Designing a minibinder against the thioesterase FadM

The target was FadM, a long-chain acyl-CoA thioesterase from Actinomycetes. Its site consisted of a strand, the loop following it and a neighboring helix. Every structure and outcome described here was computed, and none was measured.

Target sequence: MADPFRVRVTVRGYELDTQGHLNQAVYLQYGEHARWECLRAAGIRQDRLIAGGVGPVALEVTLRYLRELRGGDEVDVSCEFRWGEGKTFQIVQDLTRPDGTQVATITGVGGLLDLATRRLVPDPRERFRELATDPAPMNL

Starting binder, 64 residues: SPLEKFKFNPNYDMVIRIRLLEAPDGSFYYLVELKRRNKATGEEEVYYYPFDSEEELKELLKQL

Modelled complex:
């Protein structure tokens, strides 16, 4: 079984709360970063999306906190696209320390917005396949 | 602020859910659900915050 796409992030001091722990919202930003890096790895940069008249949209994002992170901690953020039959798809992300300790999960429901009509594209997987140069990072 | 209770706390299971929803007039808005459950007692606290813009959503999230 192939490992999902992942990116490593080091927690920065300015991302901490007054107790020295990573702010909860920054976990979500790490998830967003990993999603964009996954698209980039597939060859889908923002300018290609705009030229194609579409934009990804997060319809639902759920963050579950499990453990705190502190300044200088390293965390691996995974990104796994799971494709269904309709205009939405799932994104599953784990945030783990290098030793394998799970610190959070982020699950999402996404769609691809037609920028002119403001409606979801009916087959986002196929539209992403048309834009991608490498289908593997997004499981296209 | 009322959001301080949603910082990480090992005594609670904590969830943030953000949904993008369509209003009756066809516009979109964000609904943030902040939930925590006391692991020892099972008591839950849930708060809902609606926002009309991504910028307002991001400002709320910076407070967490």
């Amino acid at each position: 079984m192939a490992d999902p796409f992942r990116v490593r992030v080091t927690v920065r001091g300015y991302e901490l709360d007054t107790q020295g722990h990573l702010n909860q919202a920054v976990y979500l930003q790490y998830g967003e970063h990993a999603r964009w890096e996954c698209l980039r790895a597939a060859g889908i940069r923002q300018d290609r999306l705009i030229a194609g008249g579409v934009g990804p949209v997060a319809l639902e994002v759920t963050l579950r906190y499990l453990r705190e992170l502190r300044g200088g901690d390293e965390v691996d953020v995974s990104c796994e696209f799971r494709w269904g039959e309709g205009k939405t798809f799932q994104i599953v992300q784990d945030l783990t320390r290098p030793d394998g300790t799970q610190v959070a999960t982020i699950t999402g429901v996404g769609g691809l917005l037609d920028l002119a009509t403001r409606r979801l594209v009916p087959d986002p997987r196929e539209r992403f396949r048309e834009l991608a140069t490498d289908p593997a990072p997004m499981n296209l | 602020s009322p959001l301080e209770k949603f910082k990480f706390n090992p005594n609670y299971d904590m969830v943030i859910r953000i949904r993008l929803l369509e209003a009756p007039d066809g516009s979109f808005y964000y609904l943030v659900e902040l939930k925590r459950r006391n692991k020892a007692t099972g008591e839950e606290e849930v708060y809902y915050y609606p926002f009309d813009s991504e910028e307002e959503l991001k400002e709320l999230l910076k407070q967490l």

In the starting model, the binder's first strand paired with the target strand. Binder Met14, Ile16, Ile18 and Leu20 made backbone hydrogen bonds with target Tyr65, Leu63, Val61 and Leu59, respectively, while binder Asp13 and Arg17 formed salt bridges with target Arg64 and Glu60. Binder Phe8 lay against the target loop from Leu66 to Glu68, and binder Phe6, Leu61 and Leu64 met the target helix. Each mutant was made from, and compared with, the best design so far, called the parent sequence.

Following I16T, the complex showed improved predicted binding, and this mutant became the parent sequence. On the binder's pairing strand, isoleucine had rested against target Tyr65. Threonine gave up that contact, kept the backbone bond to target Leu63 and added a hydrogen bond to target Gln24, which lost its bond to the backbone of binder Leu64. Binder Arg17 also came near the like-charged target Arg64. Threonine probably suited the position because it offers a hydroxyl while retaining the beta-branched shape that strands favor.

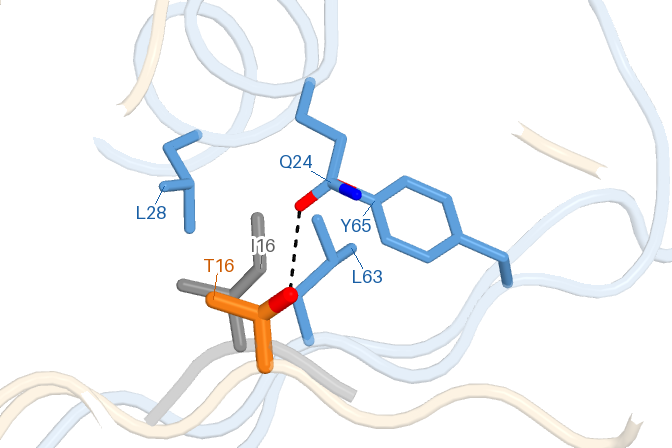
I16T beside target Gln24, Leu28, Leu63 and Tyr65, with the old side chain gray, the new one orange and target residues blue. Dashes in these pictures mark polar contacts in a single prediction; the text counts only contacts that most of the models share.

Should K62S be made, the prediction ran, recognition of the target would continue about unaltered. In the binder's second helix, lysine and serine alike only grazed target Asn23 and Ala25, so shortening the side chain presumably cost little. Binder Phe8 lost contact with target Leu66, and the parent sequence stayed.

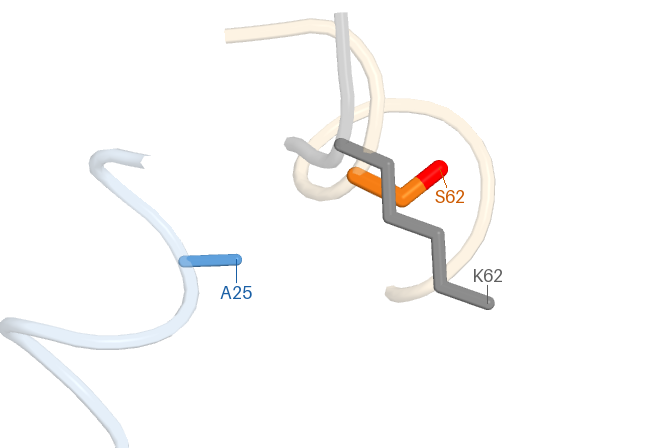
K62S beside target Ala25.

Our calculations indicated that F6L with L61F strongly disfavored complex formation. In the binder's first helix, Phe6 had made a backbone hydrogen bond to target Gln24, which leucine merely brushed. Binder Phe61 lay against target Ala25 and Leu28, as Leu61 had, but binder Phe8 lost its packing on target Leu66 and Arg67. A looser hold on that loop may have mattered, though neither edit could be blamed alone.

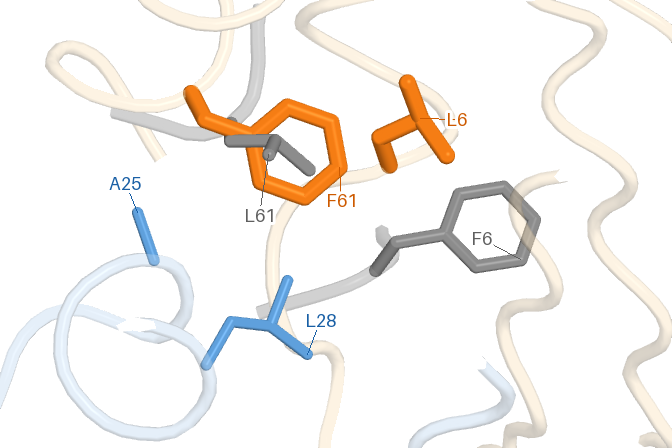
L61F and F6L, with target Ala25 and Leu28.

The mutant carrying V15I was predicted to bind the target far less readily. Valine, on the pairing strand, had packed against target Arg64, whereas the mutant could not be placed reliably on the target. Isoleucine is only one methylene larger, which hinted at a tight fit here, but there were no trustworthy new contacts to confirm it.

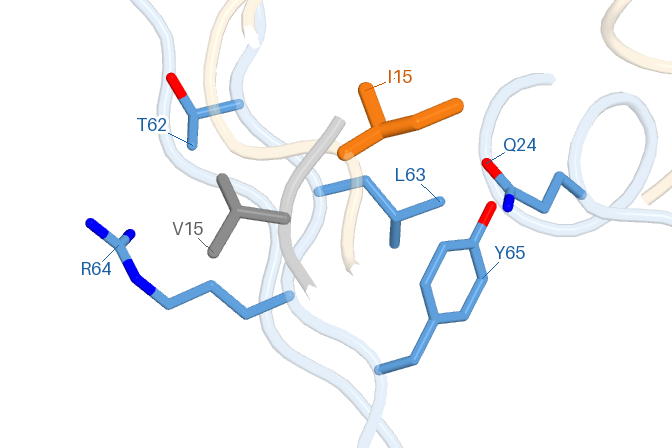
V15I laid onto the parent's pose, near target Gln24 and Thr62 to Tyr65.

With F8V and T16Y applied, predicted binding was reduced. The ring of binder Phe8 had spanned target Leu66, Arg67 and Glu68; the smaller valine touched target Gln24 and Tyr65 instead. Binder Tyr16 preserved the hydrogen bonds to target Gln24 and Leu63 and packed against both, as well as target Tyr65. Either leaving the loop or crowding position 16 could have outweighed the added packing.

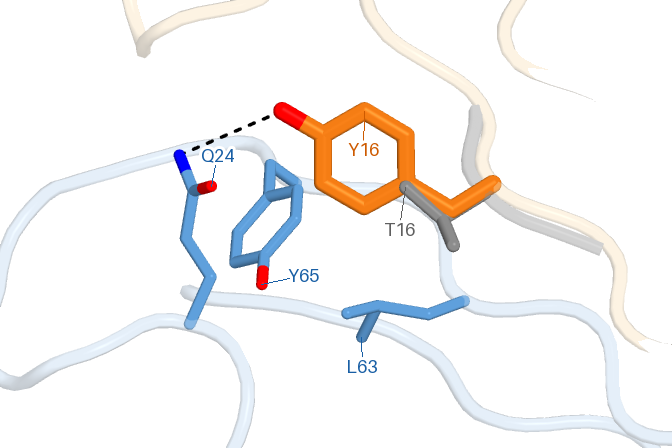
T16Y beside target Gln24, Leu63 and Tyr65.

Following L64I, the modelled complex showed essentially unchanged binding. The binder's last residue leaned on target Gln24 as either isomer, suggesting that the position of the branch mattered little. Binder Lys7 gained contact with target Gln19, while binder Phe8 lost target Leu66. The edit was not carried forward.

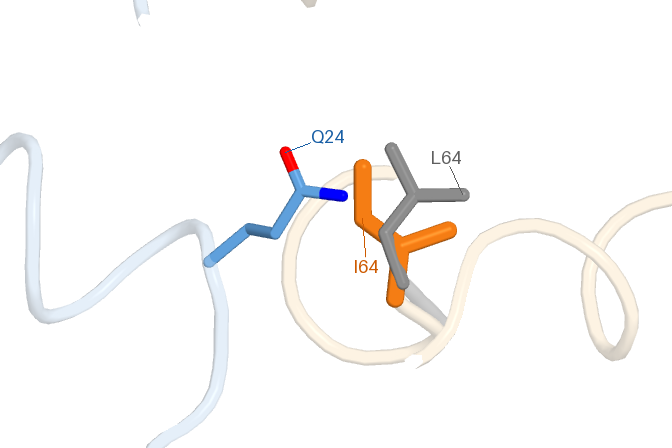
L64I beside target Gln24.

Were T16Q to be made, recognition of the target was expected to deteriorate sharply. Glutamine retained the hydrogen bond to target Gln24 and the backbone pairing with target Leu63, and even packed against the latter, so the contacts did not explain the loss. Possibly a long, flexible side chain paid more to hold its position than the compact threonine did.

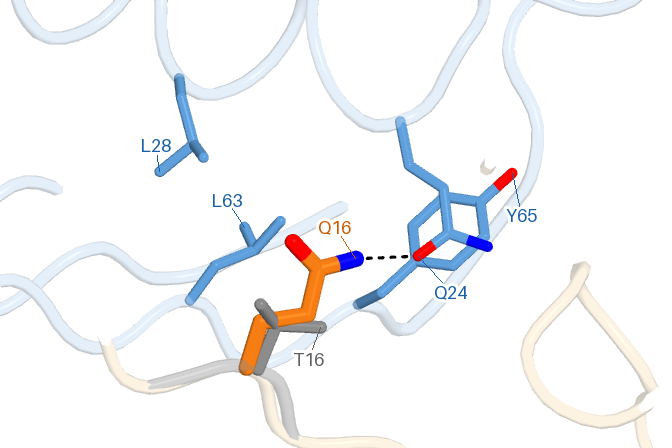
T16Q among target Gln24, Leu28, Leu63 and Tyr65.

The calculations indicated that T16Q together with K62G greatly disfavored the complex. Binder Gln16 again kept threonine's hydrogen-bond partners, while Gly62 lost lysine's light touch on target Asn23 and Ala25, and binder Leu61 came away from target Leu28. Glycine tends to destabilize helices, but T16Q had already been very costly alone, so glycine's share was unclear.

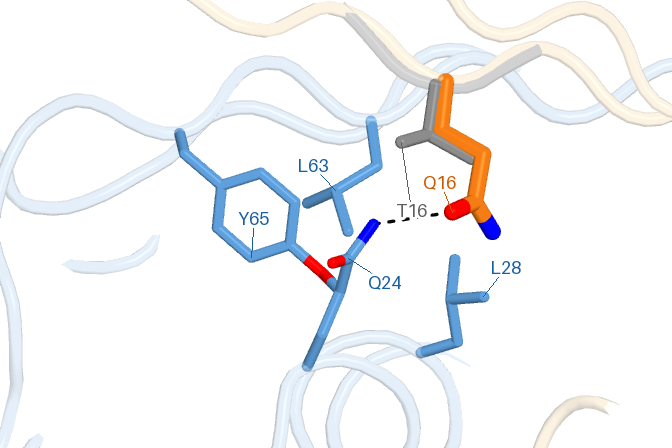
The T16Q edit of this double mutant, with target Gln24, Leu28, Leu63 and Tyr65.

Given P2E and E54Y, the binder was predicted to bind more readily, and both edits entered the parent sequence. Position 2 in its first helix and position 54 in its second had no lasting target contact before or after. Elsewhere, binder Leu20 gained packing on target Leu59, binder Phe8 lost target Leu66, and binder Phe6 and Arg17 lost hydrogen bonds to target Gln24 and Thr62, respectively. These shifts gave no clear explanation; the effect may have passed through the binder's own fold, and could have come from either edit or both.

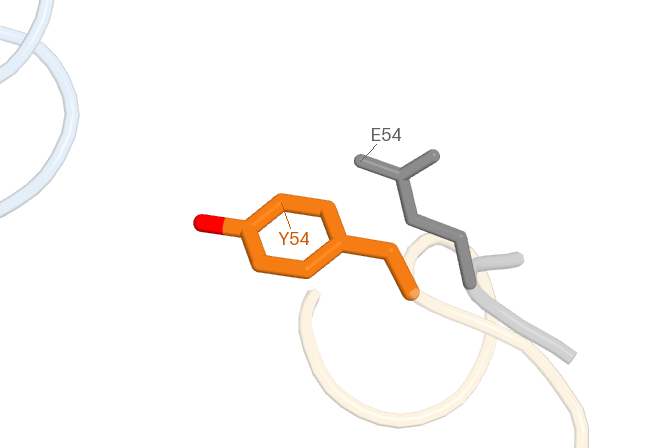
E54Y, with no target residue near enough to be drawn.

With I18F and K62Y in place, computed binding was greatly reduced. Binder Phe18 kept the backbone bond to target Val61 and added packing on target Leu28 and Val61. Binder Tyr62 reached well beyond lysine's glancing contact, lying against target Asn23, Ala25 and Val26 and hydrogen bonding to target Gln29. More contact thus did not mean a better design, perhaps because accommodating one or both rings strained the binder.

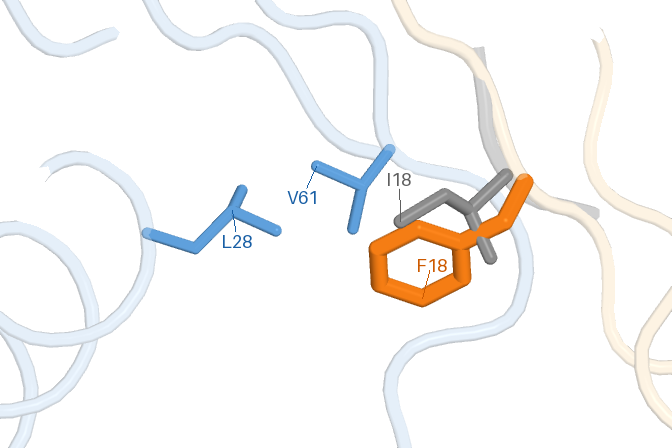
I18F beside target Leu28 and Val61.

Following F8R and T16Q, predicted binding was severely impaired. In the parent sequence, Phe8 lay against target Tyr65, Arg67 and Glu68, and Thr16 bonded to target Gln24 and Leu63; the mutant had no dependable bound arrangement. A new positive charge near target Arg67 might have been unfavorable, but T16Q could have accounted for the decline by itself.

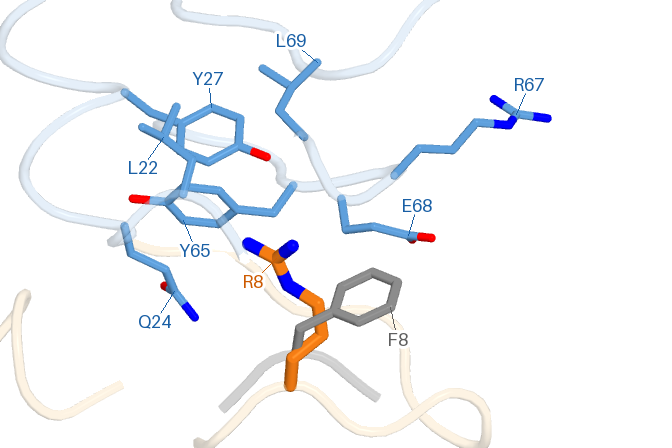
F8R, with target residues including Tyr65, Arg67 and Glu68.

Should F6G and K62I be made, the model suggested, recognition would deteriorate greatly. Binder Phe6 had only skimmed target Gln24, and binder Lys62 target Asn23 and Ala25, yet the mutant could not be positioned with any certainty. Both edits put residues of lower helix propensity into helices, so damage to the binder's structure was a plausible cause.

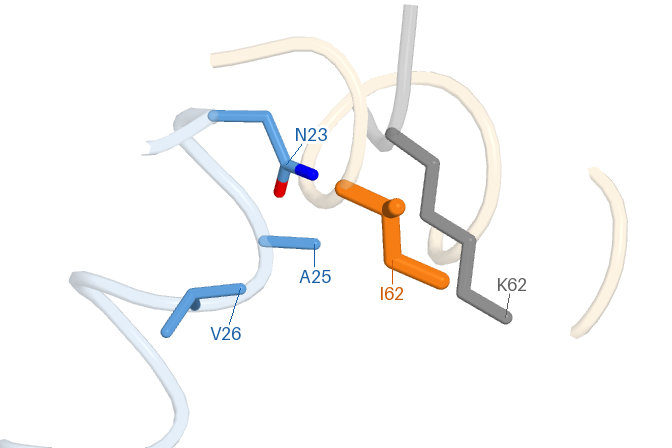
K62I laid onto the parent's pose, near target Asn23, Ala25 and Val26.

Our calculations indicated that T16I with L61W heavily disfavored complex formation. Restoring isoleucine traded the hydrogen bond to target Gln24 for packing on target Tyr65. Binder Trp61 stayed against target Ala25 and added a backbone hydrogen bond to target Asn23, while binder Phe8 and Leu64 lost their packing on target Tyr65 and Gln24, respectively. The reversion probably contributed, given the earlier result at position 16, and the bulky indole may have added to the cost.

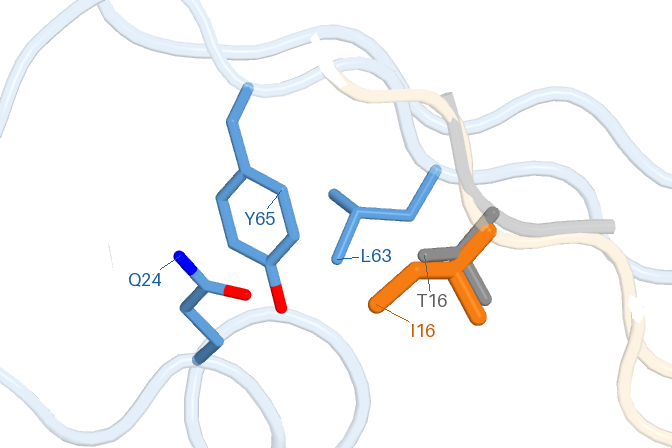
T16I beside target Gln24, Leu63 and Tyr65.

Bearing T16M and Y54E, the binder was expected to bind less readily. Methionine kept the backbone pairing and packed against target Leu28 and Tyr65, but made no hydrogen bond to target Gln24. Binder position 54 remained off the interface. Binder Phe8, Leu20 and Leu64 lost packing on target Tyr65, Leu59 and Gln24, respectively. Both edits removed residues adopted earlier, and their effects could not be separated.

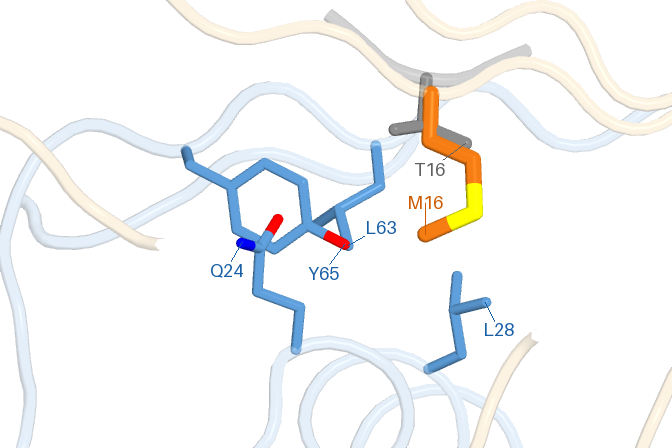
T16M among target Gln24, Leu28, Leu63 and Tyr65.

With K58Q and L64A applied, modelled binding fell steeply. At position 58 in the binder's second helix, glutamine brushed target Ala25 and Gln29 just as lysine had. Alanine at the binder's end no longer held target Gln24. That lost packing was the more visible suspect, although removing the charge of Lys58 could also have mattered.

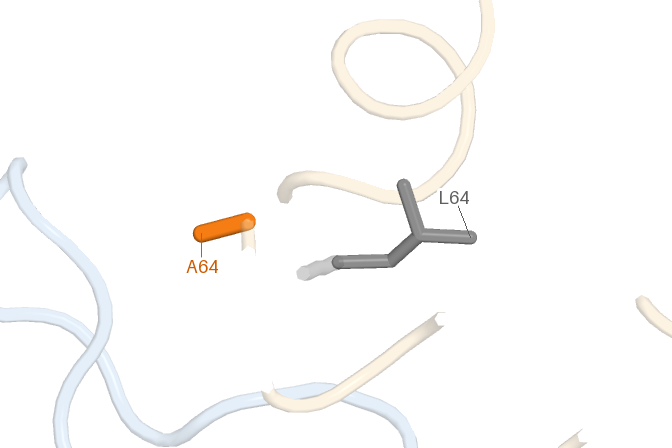
L64A, with the old binder laid onto the new pose and no target residue near enough to be drawn.

Following K62S, now made in the newer parent sequence, the complex again showed about the same predicted binding. Serine made a backbone hydrogen bond to target Asn23, which lysine had scarcely touched. The bond brought no evident advantage, and the edit was not kept.

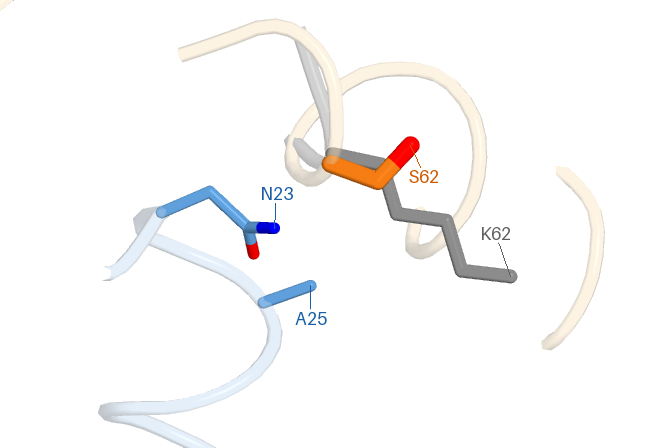
K62S beside target Asn23 and Ala25.

Were D52Y and L64I to be made, recognition was predicted to deteriorate. Binder position 52, in a loop, had no persistent target contact as either residue. Binder Ile64 packed against target Gln24 as leucine had, and binder Phe6 regained its backbone bond to that residue, so the contacts did not account for the decline. Because L64I alone had been neutral in an earlier parent sequence, suspicion fell on D52Y, perhaps acting through the shape of the loop.

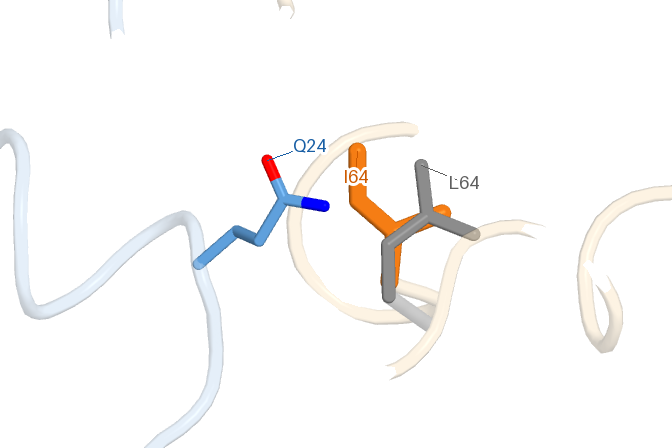
The L64I edit of this double mutant, beside target Gln24.

The best design overall carried P2E, I16T and E54Y. Its predicted binding was far better than that of the starting binder, and its interface was modelled with confidence.

Final binder: SELEKFKFNPNYDMVTRIRLLEAPDGSFYYLVELKRRNKATGEEEVYYYPFDSYEELKELLKQL

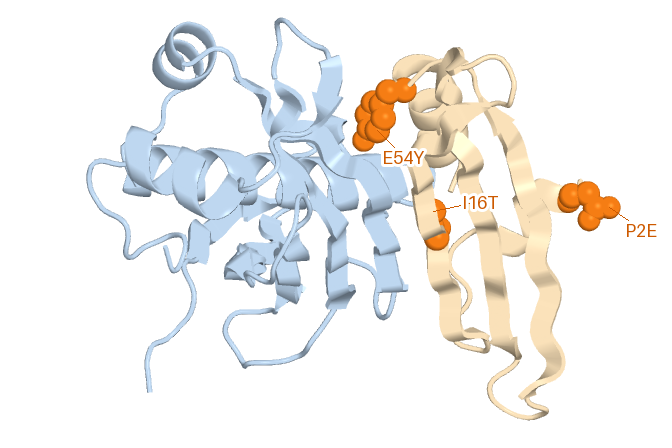
The final complex, with the target pale blue, the binder pale orange and side chains that differ from the start as orange spheres.

The predictions favored a binder that paired a strand with FadM, using the backbones of Met14, Thr16, Ile18 and Leu20 against the target stretch from Leu59 to Tyr65. Along that strand, binder Val15 rested on target Arg64, and binder Arg17 and Arg19 lay against the acidic target Glu60. The clearest side-chain preference was for a short, branched, polar residue at binder position 16, where threonine could bond to target Gln24. Around the strand, the favored design kept an aromatic Phe8 against target Tyr65, Arg67 and Glu68, and aliphatic Leu61 and Leu64 against target Ala25 and Gln24, respectively. Isoleucine was tolerated at binder position 64 and serine at 62, while Glu2 and Tyr54 helped as a pair from outside the interface.

The predictions argued most directly against isoleucine at binder position 15 and glutamine at 16. With less certainty, since these edits came in pairs, they also disfavored other long side chains at 16, larger aromatic residues at 18, 52, 61 or 62, replacing Phe6 or Phe8, placing glycine in the helices and trimming Leu64 to alanine.